The target is the iron-sulfur cluster assembly protein CyaY of Neisseria meningitidis serogroup C: MMTESEFIRASEALFEHIEDQIDENGWDFDCRFAGNVLTIEAGDGTQIIVNRHTPNQELWIAAKSGGYHFAEQNGKWLATRDSRDFYDVLNEALSAASGEAVEIAEL

The starting binder is an antibody Fv: VH: QVQLVQSGAEVKKPGASVKVSCKASGYTFTSYDINWMRQAPGQGLEWMGWISPYNGYTTYADKFQGRVTFTLDTSISTAYMELSRLRSDDTAVYYCARPGDPRFDRIFRYWGQGTLVTVSS VL: DVVMTQSPLSLPVTLGQPASISCRSSQSEVSEILAYQSHWYLQKPGQSPQLLIYLLSNRASGVPDRFSGSGSGTDFTLKISRVEAEDVGVYYCMQGALGPLTFGQGTKLEIK

Structure prediction before any mutation:
Amino acid sequence: MMTESEFIRASEALFEHIEDQIDENGWDFDCRFAGNVLTIEAGDGTQIIVNRHTPNQELWIAAKSGGYHFAEQNGKWLATRDSRDFYDVLNEALSAASGEAVEIAEL
Amino acid sequence: QVQLVQSGAEVKKPGASVKVSCKASGYTFTSYDINWMRQAPGQGLEWMGWISPYNGYTTYADKFQGRVTFTLDTSISTAYMELSRLRSDDTAVYYCARPGDPRFDRIFRYWGQGTLVTVSS
Amino acid sequence: DVVMTQSPLSLPVTLGQPASISCRSSQSEVSEILAYQSHWYLQKPGQSPQLLIYLLSNRASGVPDRFSGSGSGTDFTLKISRVEAEDVGVYYCMQGALGPLTFGQGTKLEIK
């Protein structure tokens, strides 16, 4: 269990990493972070969001491919329902939205 | 056939606690989250949070943090919601609900019949 | 929190006539995914809610095709092409995109 400050720093580092990976690889997504919501928008307007929920220390993904929520365990973000890895879910959603293989590398 | 059957109505005084049960049948209990909602008389639905029977993880809506506890007894496929320090404005029908599709854990396909909790002095 | 605002709150309808219920979200920045992750429930008198429409426009199993859902931007609409007596109840929209999960205030549909 992280402190609130540790959670905020970890989640901000994660969001910056996602933006950097998208920029470095030239994938056609626009990223915006505001109000605890990272919005990743494909060229056709399809949106994927990662919502930071600080009181529960969770990250929530909403995408056309699914809706998931994640908690931190031993340095990894794992889906609360089935322990699926955050990057696997995110990359599946991004790949579906762009129609090409997208792989954000784990931090 | 998926069913969620809840415990019967309760009458409580302010300051007491209530524990509502939700017994699941017709499916693999550990495969789907159990969500809790409530509905005050003459009002709409309010989400209270969920519990994962896969690993016992709980998420509480901020409004209920510190007063609500979700628990499970997987041996009898039952989820529980306990609300403490009851107030008169906690009078409501309480519902458990389950998703229809594990990929979309926020689409509530199956609902319990509801449990009326009345808090009066 | 995302506020889901329904209109109208009370909807008297003559049997056999169409009905339309609107739901508007307070969140415009993510309106595309929020619309997609929106759902409609019907609570008939004395019953628990039942799922009608999920993921904006898909009918739940057993729901008649006179029910349809659509949306654009922050506005979502549930339409009933021809109201039947069994459609009486309170209709709720819900968004599942952002935590906490939030419902509209409800629209009470009645036969006049």

The site is a sheet face carrying I49, W60 and H69, flanked by loops at K64–S65 and T80–S83. Binder residues are marked HC (heavy chain) or LC (light chain) and numbered sequentially along each chain; unmarked residues are the target's. All structures and outcomes here are computed, and none has been tested experimentally.

## Variant 1: CDR-L3

LC A97V enlarges an alanine that grazes I49 and A62. Predicted binding is essentially unchanged, so the starting design remains the reference. Valine packs against both residues, but LC Q37 loses its packing on A62, perhaps cancelling the gain.

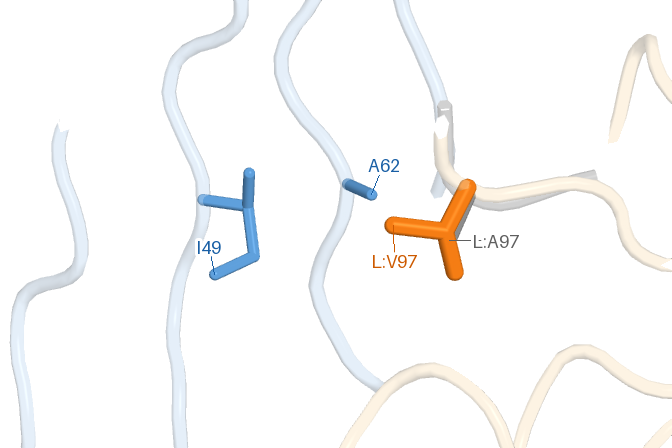
LC A97V beside I49 and A62, with the old side chain gray, the new one orange and target residues blue. Dashes in these pictures mark polar contacts in a single prediction; a bond that most other predictions lack is treated as absent in the text.

## Variant 2: CDR-H3 and L1

HC R106H replaces an arginine that lies on W60 and G67 and hydrogen-bonds to the I61 and Y68 backbones. LC V30T and LC I33W alter two residues covering I49. The variant is predicted to bind more weakly. Histidine reaches H69 and tryptophan K64, but this may not repay the arginine's lost backbone bonds or the threonine's loss of T39.

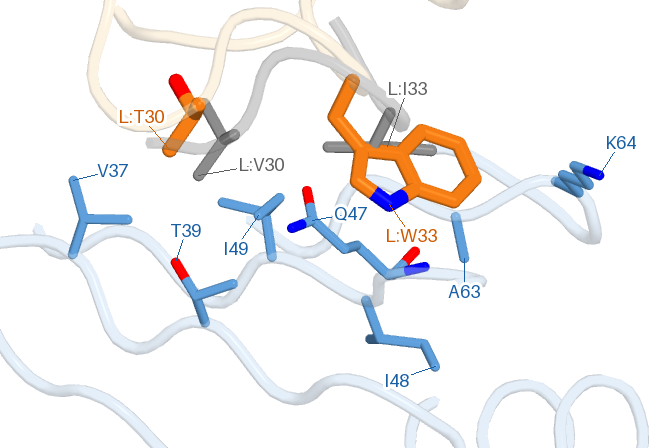
LC I33W and LC V30T with T39, Q47, I49 and K64.

## Variant 3: CDR-H2, H3 and L3

HC S52A and HC N55S change two hydrogen-bond partners of the T80 backbone. HC R103M alters a residue paired with the G67 backbone, and LC L98Q a leucine on V37, I49 and N51. Predicted binding is greatly reduced. The complex cannot be placed reliably, so contacts offer no explanation.

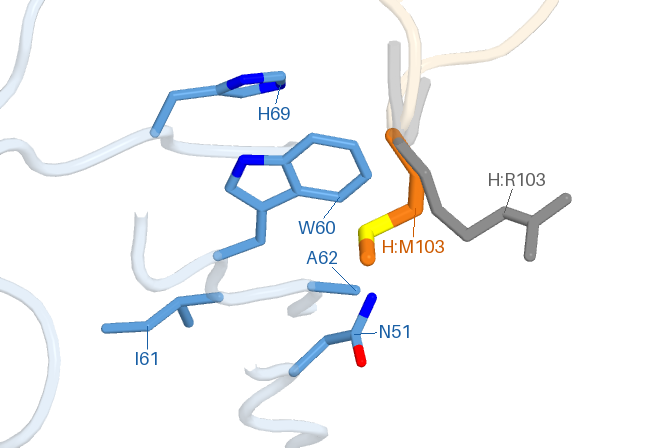
HC R103M near N51, W60 and H69, with the old binder laid onto the new pose.

## Variant 4: CDR-H3, L1 and L3

HC R103T and LC G99I change residues whose backbones bond to G67 and N51, respectively, while LC S31T changes one that brushes Q47. The set is expected to enhance affinity slightly and becomes the reference. Both bonds survive, and the LC T31 backbone bonds to Q47. Isoleucine adds packing on H53 and W60, a plausible contribution that glycine cannot make.

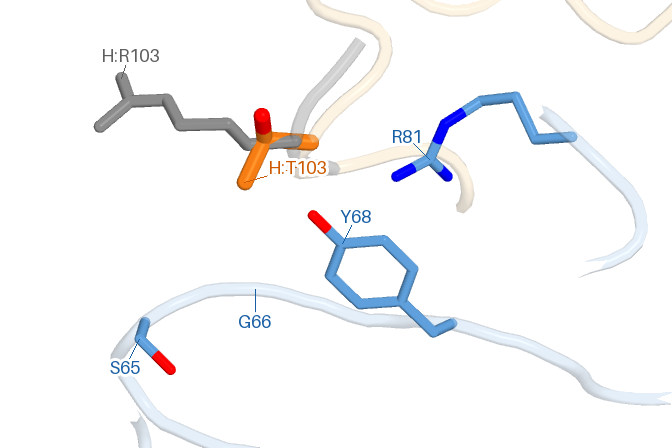
HC R103T with S65, G66, Y68 and R81.

## Variant 5: CDR-H2 and L1

HC N55S shortens a side chain bonded to the T80 backbone, and LC T31S restores serine beside Q47. Predicted binding is improved, and both mutations carry forward. HC S55 keeps the bond and also packs on T80, whereas LC S31 loses its bond. A closer fit at T80 is the likelier cause.

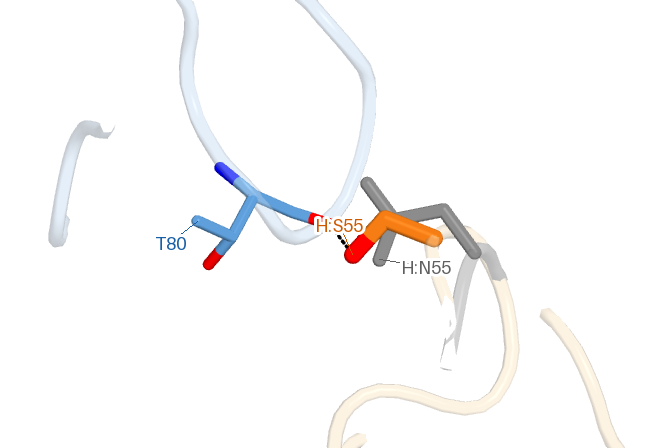
HC N55S beside T80.

## Variant 6: CDR-H2

HC T59Y replaces a threonine that touches N56 and hydrogen-bonds to E58. It is predicted to diminish binding. Tyrosine reaches H53 and W60, but the E58 bond disappears, as do bonds from HC Y57 and HC Q65 to N56. The ring may displace its neighbors.

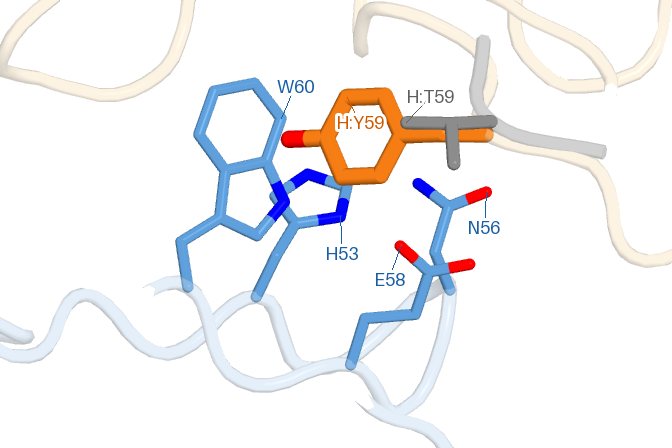
HC T59Y with H53, N56, E58 and W60.

## Variant 7: CDR-H2, H3 and L1

HC Y57H changes a ring lying on E58, A71 and T80; HC P102Q, a proline whose backbone bonds to R81; and LC V30M, a valine on T39 and I49. The variant is predicted to bind far more weakly. No dependable model of the complex emerges, leaving the cause open.

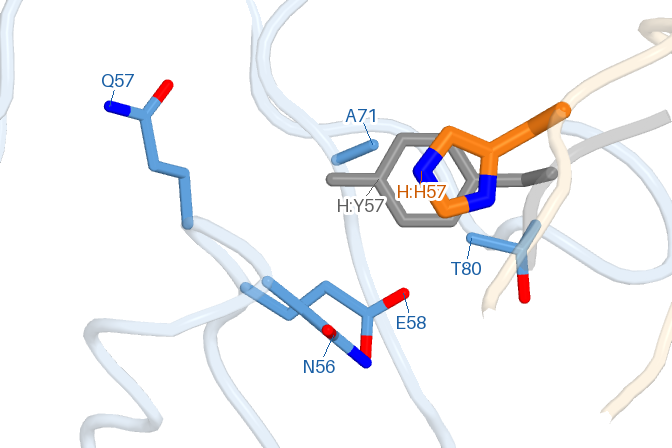
HC Y57H with N56, E58, A71 and T80.

## Variant 8: CDR-H3 and L1

HC F104L removes a ring from S65 and G66, while LC V30L and LC I33V reshape the pair over I49. Together they are expected to reduce affinity. HC L104 only skims its partners, LC L30 loses I49, and LC V33 loses A63. Hydrophobicity alone apparently cannot substitute for shape.

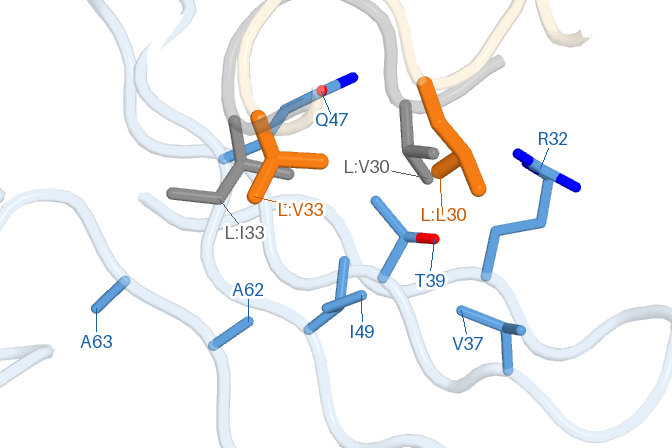
LC I33V and LC V30L with T39, Q47, I49 and A63.

## Variant 9: CDR-H2, H3, L1 and L3

HC Y57S and HC F104S remove the rings at T80 and S65. LC E29L alters a residue backbone-bonded to R32 and Q47, and LC I99D one packed on H53 and W60. Predicted binding is sharply reduced. Leucine keeps the backbone bonds, but the serines cover less surface and aspartate hardly engages. Lost packing and a charge beside W60 probably both contribute.

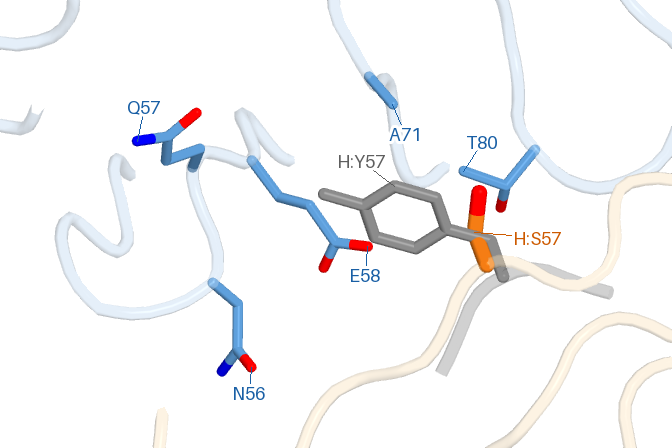
HC Y57S with N56, E58, A71 and T80.

## Variant 10: CDR-H3, L1 and L3

HC T103R restores arginine opposite G67, HC R106Y and LC I99P change two partners of W60, and LC V30Y enlarges the valine on T39 and I49. Predicted binding is about the same, and variant 5 remains the reference. HC Y106 packs on W60 and H69, LC P99 on W60, and LC Y30 on V37. Lost bonds to I61, Y68 and N51 may offset the new packing.

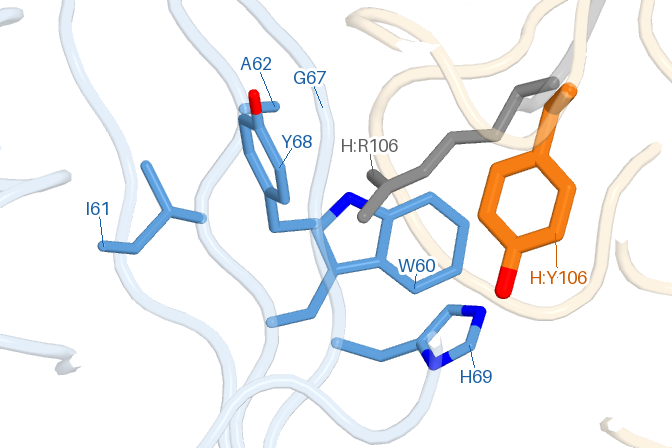
HC R106Y with W60, I61, Y68 and H69.

## Variant 11: CDR-L1

LC E32N neutralizes a glutamate that lies along T46 and Q47 and forms a salt bridge with K64. Predicted binding is effectively unchanged, and the reference stands. Asparagine retains Q47 and bonds to the G45 backbone, while LC Y36 bonds to K64. The salt bridge therefore seems replaceable.

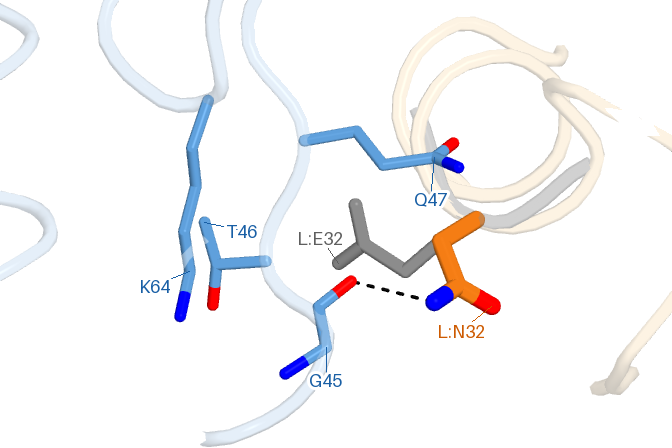
LC E32N with G45, T46, Q47 and K64.

## Variant 12: CDR-H2, H3 and L1

HC W50L and HC R106I replace two partners of W60, alongside HC T59Y at E58 and LC V30T at T39 and I49. The combination is predicted to bind more weakly. Both aliphatic replacements still touch W60, and threonine keeps the valine's contacts, but tyrosine trades E58 for H53. Lost hydrogen bonds to E58, I61, Y68 and H69 may explain the decline.

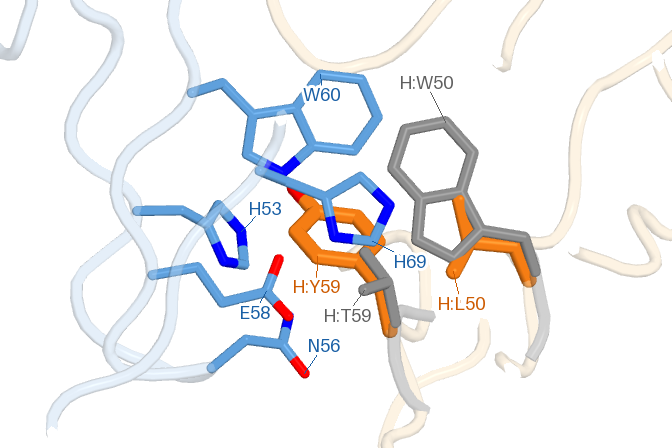
HC T59Y and HC W50L with H53, E58, W60 and H69.

## Variant 13: CDR-H2, H3 and L1

HC Y57S removes the ring on A71 and T80, HC R106D reverses the charge beside W60, and LC V30L lengthens a partner of I49. Predicted binding is slightly reduced. Aspartate makes no stable contact and leucine loses I49. A new serine bond to E58, with HC D105 packing on W60 and H69, may cushion these losses.

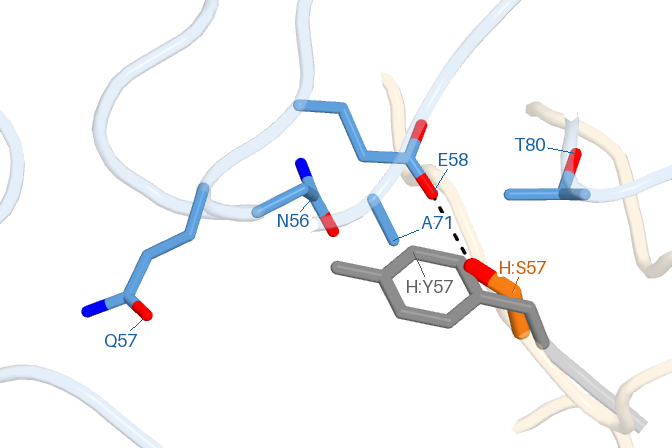
HC Y57S beside N56, E58, A71 and T80.

## Variant 14: CDR-H3 and L3

HC T103R at G67 returns with HC R106Y and LC I99P at W60, now joined by HC D105P, which removes a salt bridge to R81. The set is predicted to boost binding and becomes the reference. Both prolines and the tyrosine pack on W60, and the tyrosine bonds to H69. Relative to variant 10, the benefit could come from HC P105, which may also stiffen the loop, or from keeping LC V30.

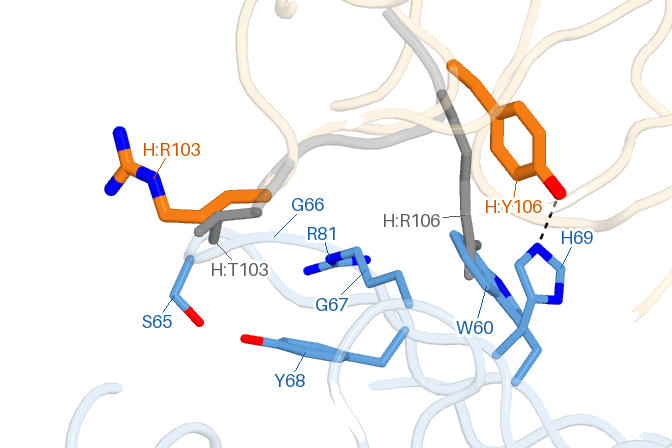
HC R106Y and HC T103R with W60, G67, H69 and R81.

## Variant 15: CDR-H2, H3 and L1

HC P105D and HC Y106D put acids in place of two W60 partners. HC Y57H changes the ring on T80, and LC Q37W a residue bonded to the A63 backbone. Predicted binding is roughly unchanged, so none is kept. HC D106 disengages, but compensation may come from HC D105 pairing with R81, HC H57 bonding to E58, and LC W37 covering A62, G66 and G67.

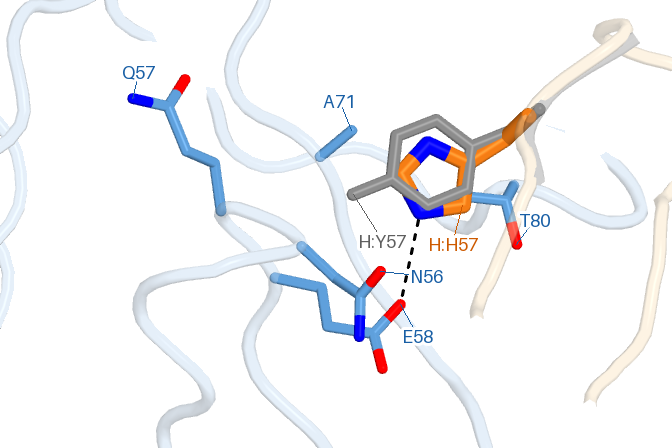
HC Y57H beside N56, E58, A71 and T80.

## Variant 16: CDR-H2 and L1

HC S52Q lengthens a serine bonded to the T80 backbone. LC E29N changes a backbone partner of Q47, and LC V30H and LC I33L the pair over I49. They are expected to reduce affinity greatly. Glutamine reaches R81 and histidine bonds to T39, while leucine loses packing on Q47. These contacts do not explain so large a drop, though crowding near T80 is possible.

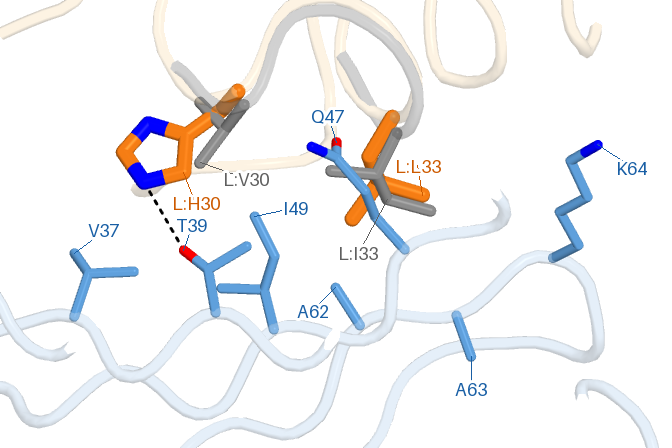
LC I33L and LC V30H with T39, Q47, I49 and A62.

## Variant 17: CDR-H3 and L1

HC I107V trims a residue without stable target contacts, LC E29D shortens a backbone partner of Q47, and LC V30F enlarges the valine on T39 and I49. The variant is predicted to bind slightly more tightly and becomes the reference. The aspartate's backbone also bonds to R32. Phenylalanine spans V37 and I49, a nonpolar patch that plausibly suits it.

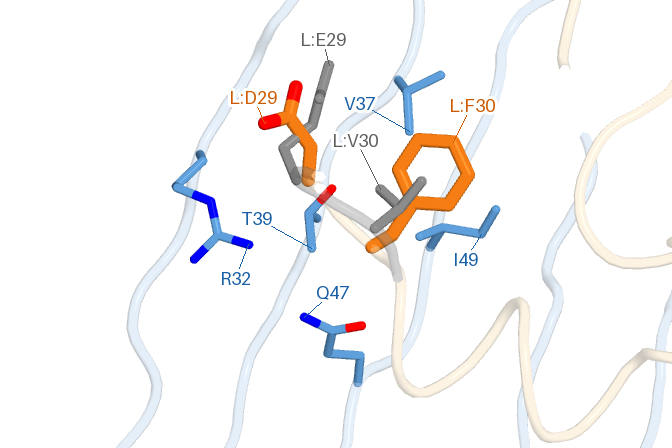
LC V30F and LC E29D with R32, V37, Q47 and I49.

## Variant 18: CDR-H2

HC T59Y again replaces the threonine bonded to E58. This time predicted binding is slightly improved, and the mutation is kept. Tyrosine packs on H53, N56, E58 and H69, and the HC Y60 backbone bonds to N56. Unlike in variant 6, the ring stays off W60, suggesting that the remodelled surroundings let it settle differently.

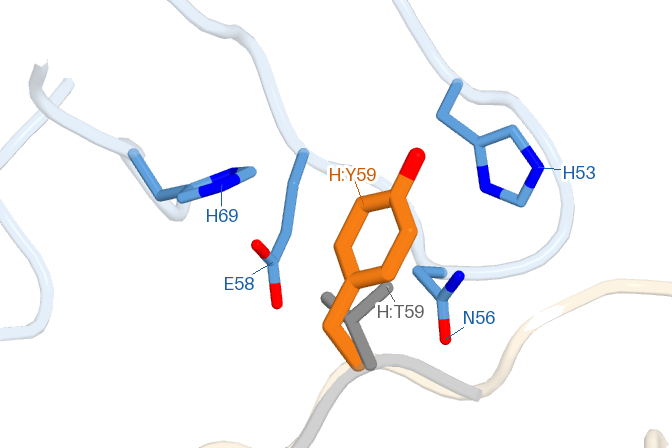
HC T59Y with H53, N56, E58 and H69.

## The resulting design

Variant 18 is the best overall and is predicted to bind far more tightly than the start. It carries HC N55S, T59Y, D105P, R106Y and I107V, and LC E29D, V30F and G99P: VH: QVQLVQSGAEVKKPGASVKVSCKASGYTFTSYDINWMRQAPGQGLEWMGWISPYSGYTYYADKFQGRVTFTLDTSISTAYMELSRLRSDDTAVYYCARPGDPRFPYVFRYWGQGTLVTVSS VL: DVVMTQSPLSLPVTLGQPASISCRSSQSDFSEILAYQSHWYLQKPGQSPQLLIYLLSNRASGVPDRFSGSGSGTDFTLKISRVEAEDVGVYYCMQGALPPLTFGQGTKLEIK

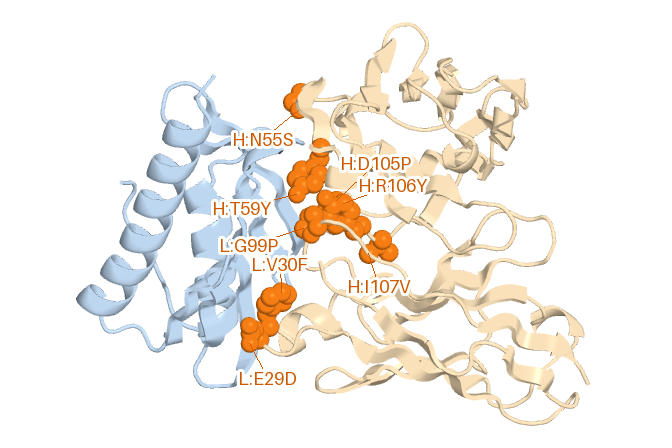
The final complex, with the target pale blue, the binder pale orange and changed side chains as orange spheres.

The predictions favor rings around W60 and H69, supplied by HC W50, HC P105, HC Y106 and LC P99, although variant 15 suggests an alternative arrangement. HC Y59 helps only in the later background. Across V37, I49 and A62 they favor well-fitted nonpolar side chains at LC 30, LC 33 and LC 98. At T80 they favor small hydrogen-bonding residues, HC S52 and HC S55, flanked by tyrosines. HC 103 and LC 29 act mainly through the backbone and tolerate some change, and the salt bridges to K64 and R81 appear dispensable.

The predictions discourage replacing HC S52, HC F104 or LC I33, or putting an acid at LC 99, though each of these changes is tested only alongside others. They also caution against adding bulk that gains contacts at the expense of a neighbor's hydrogen bonds.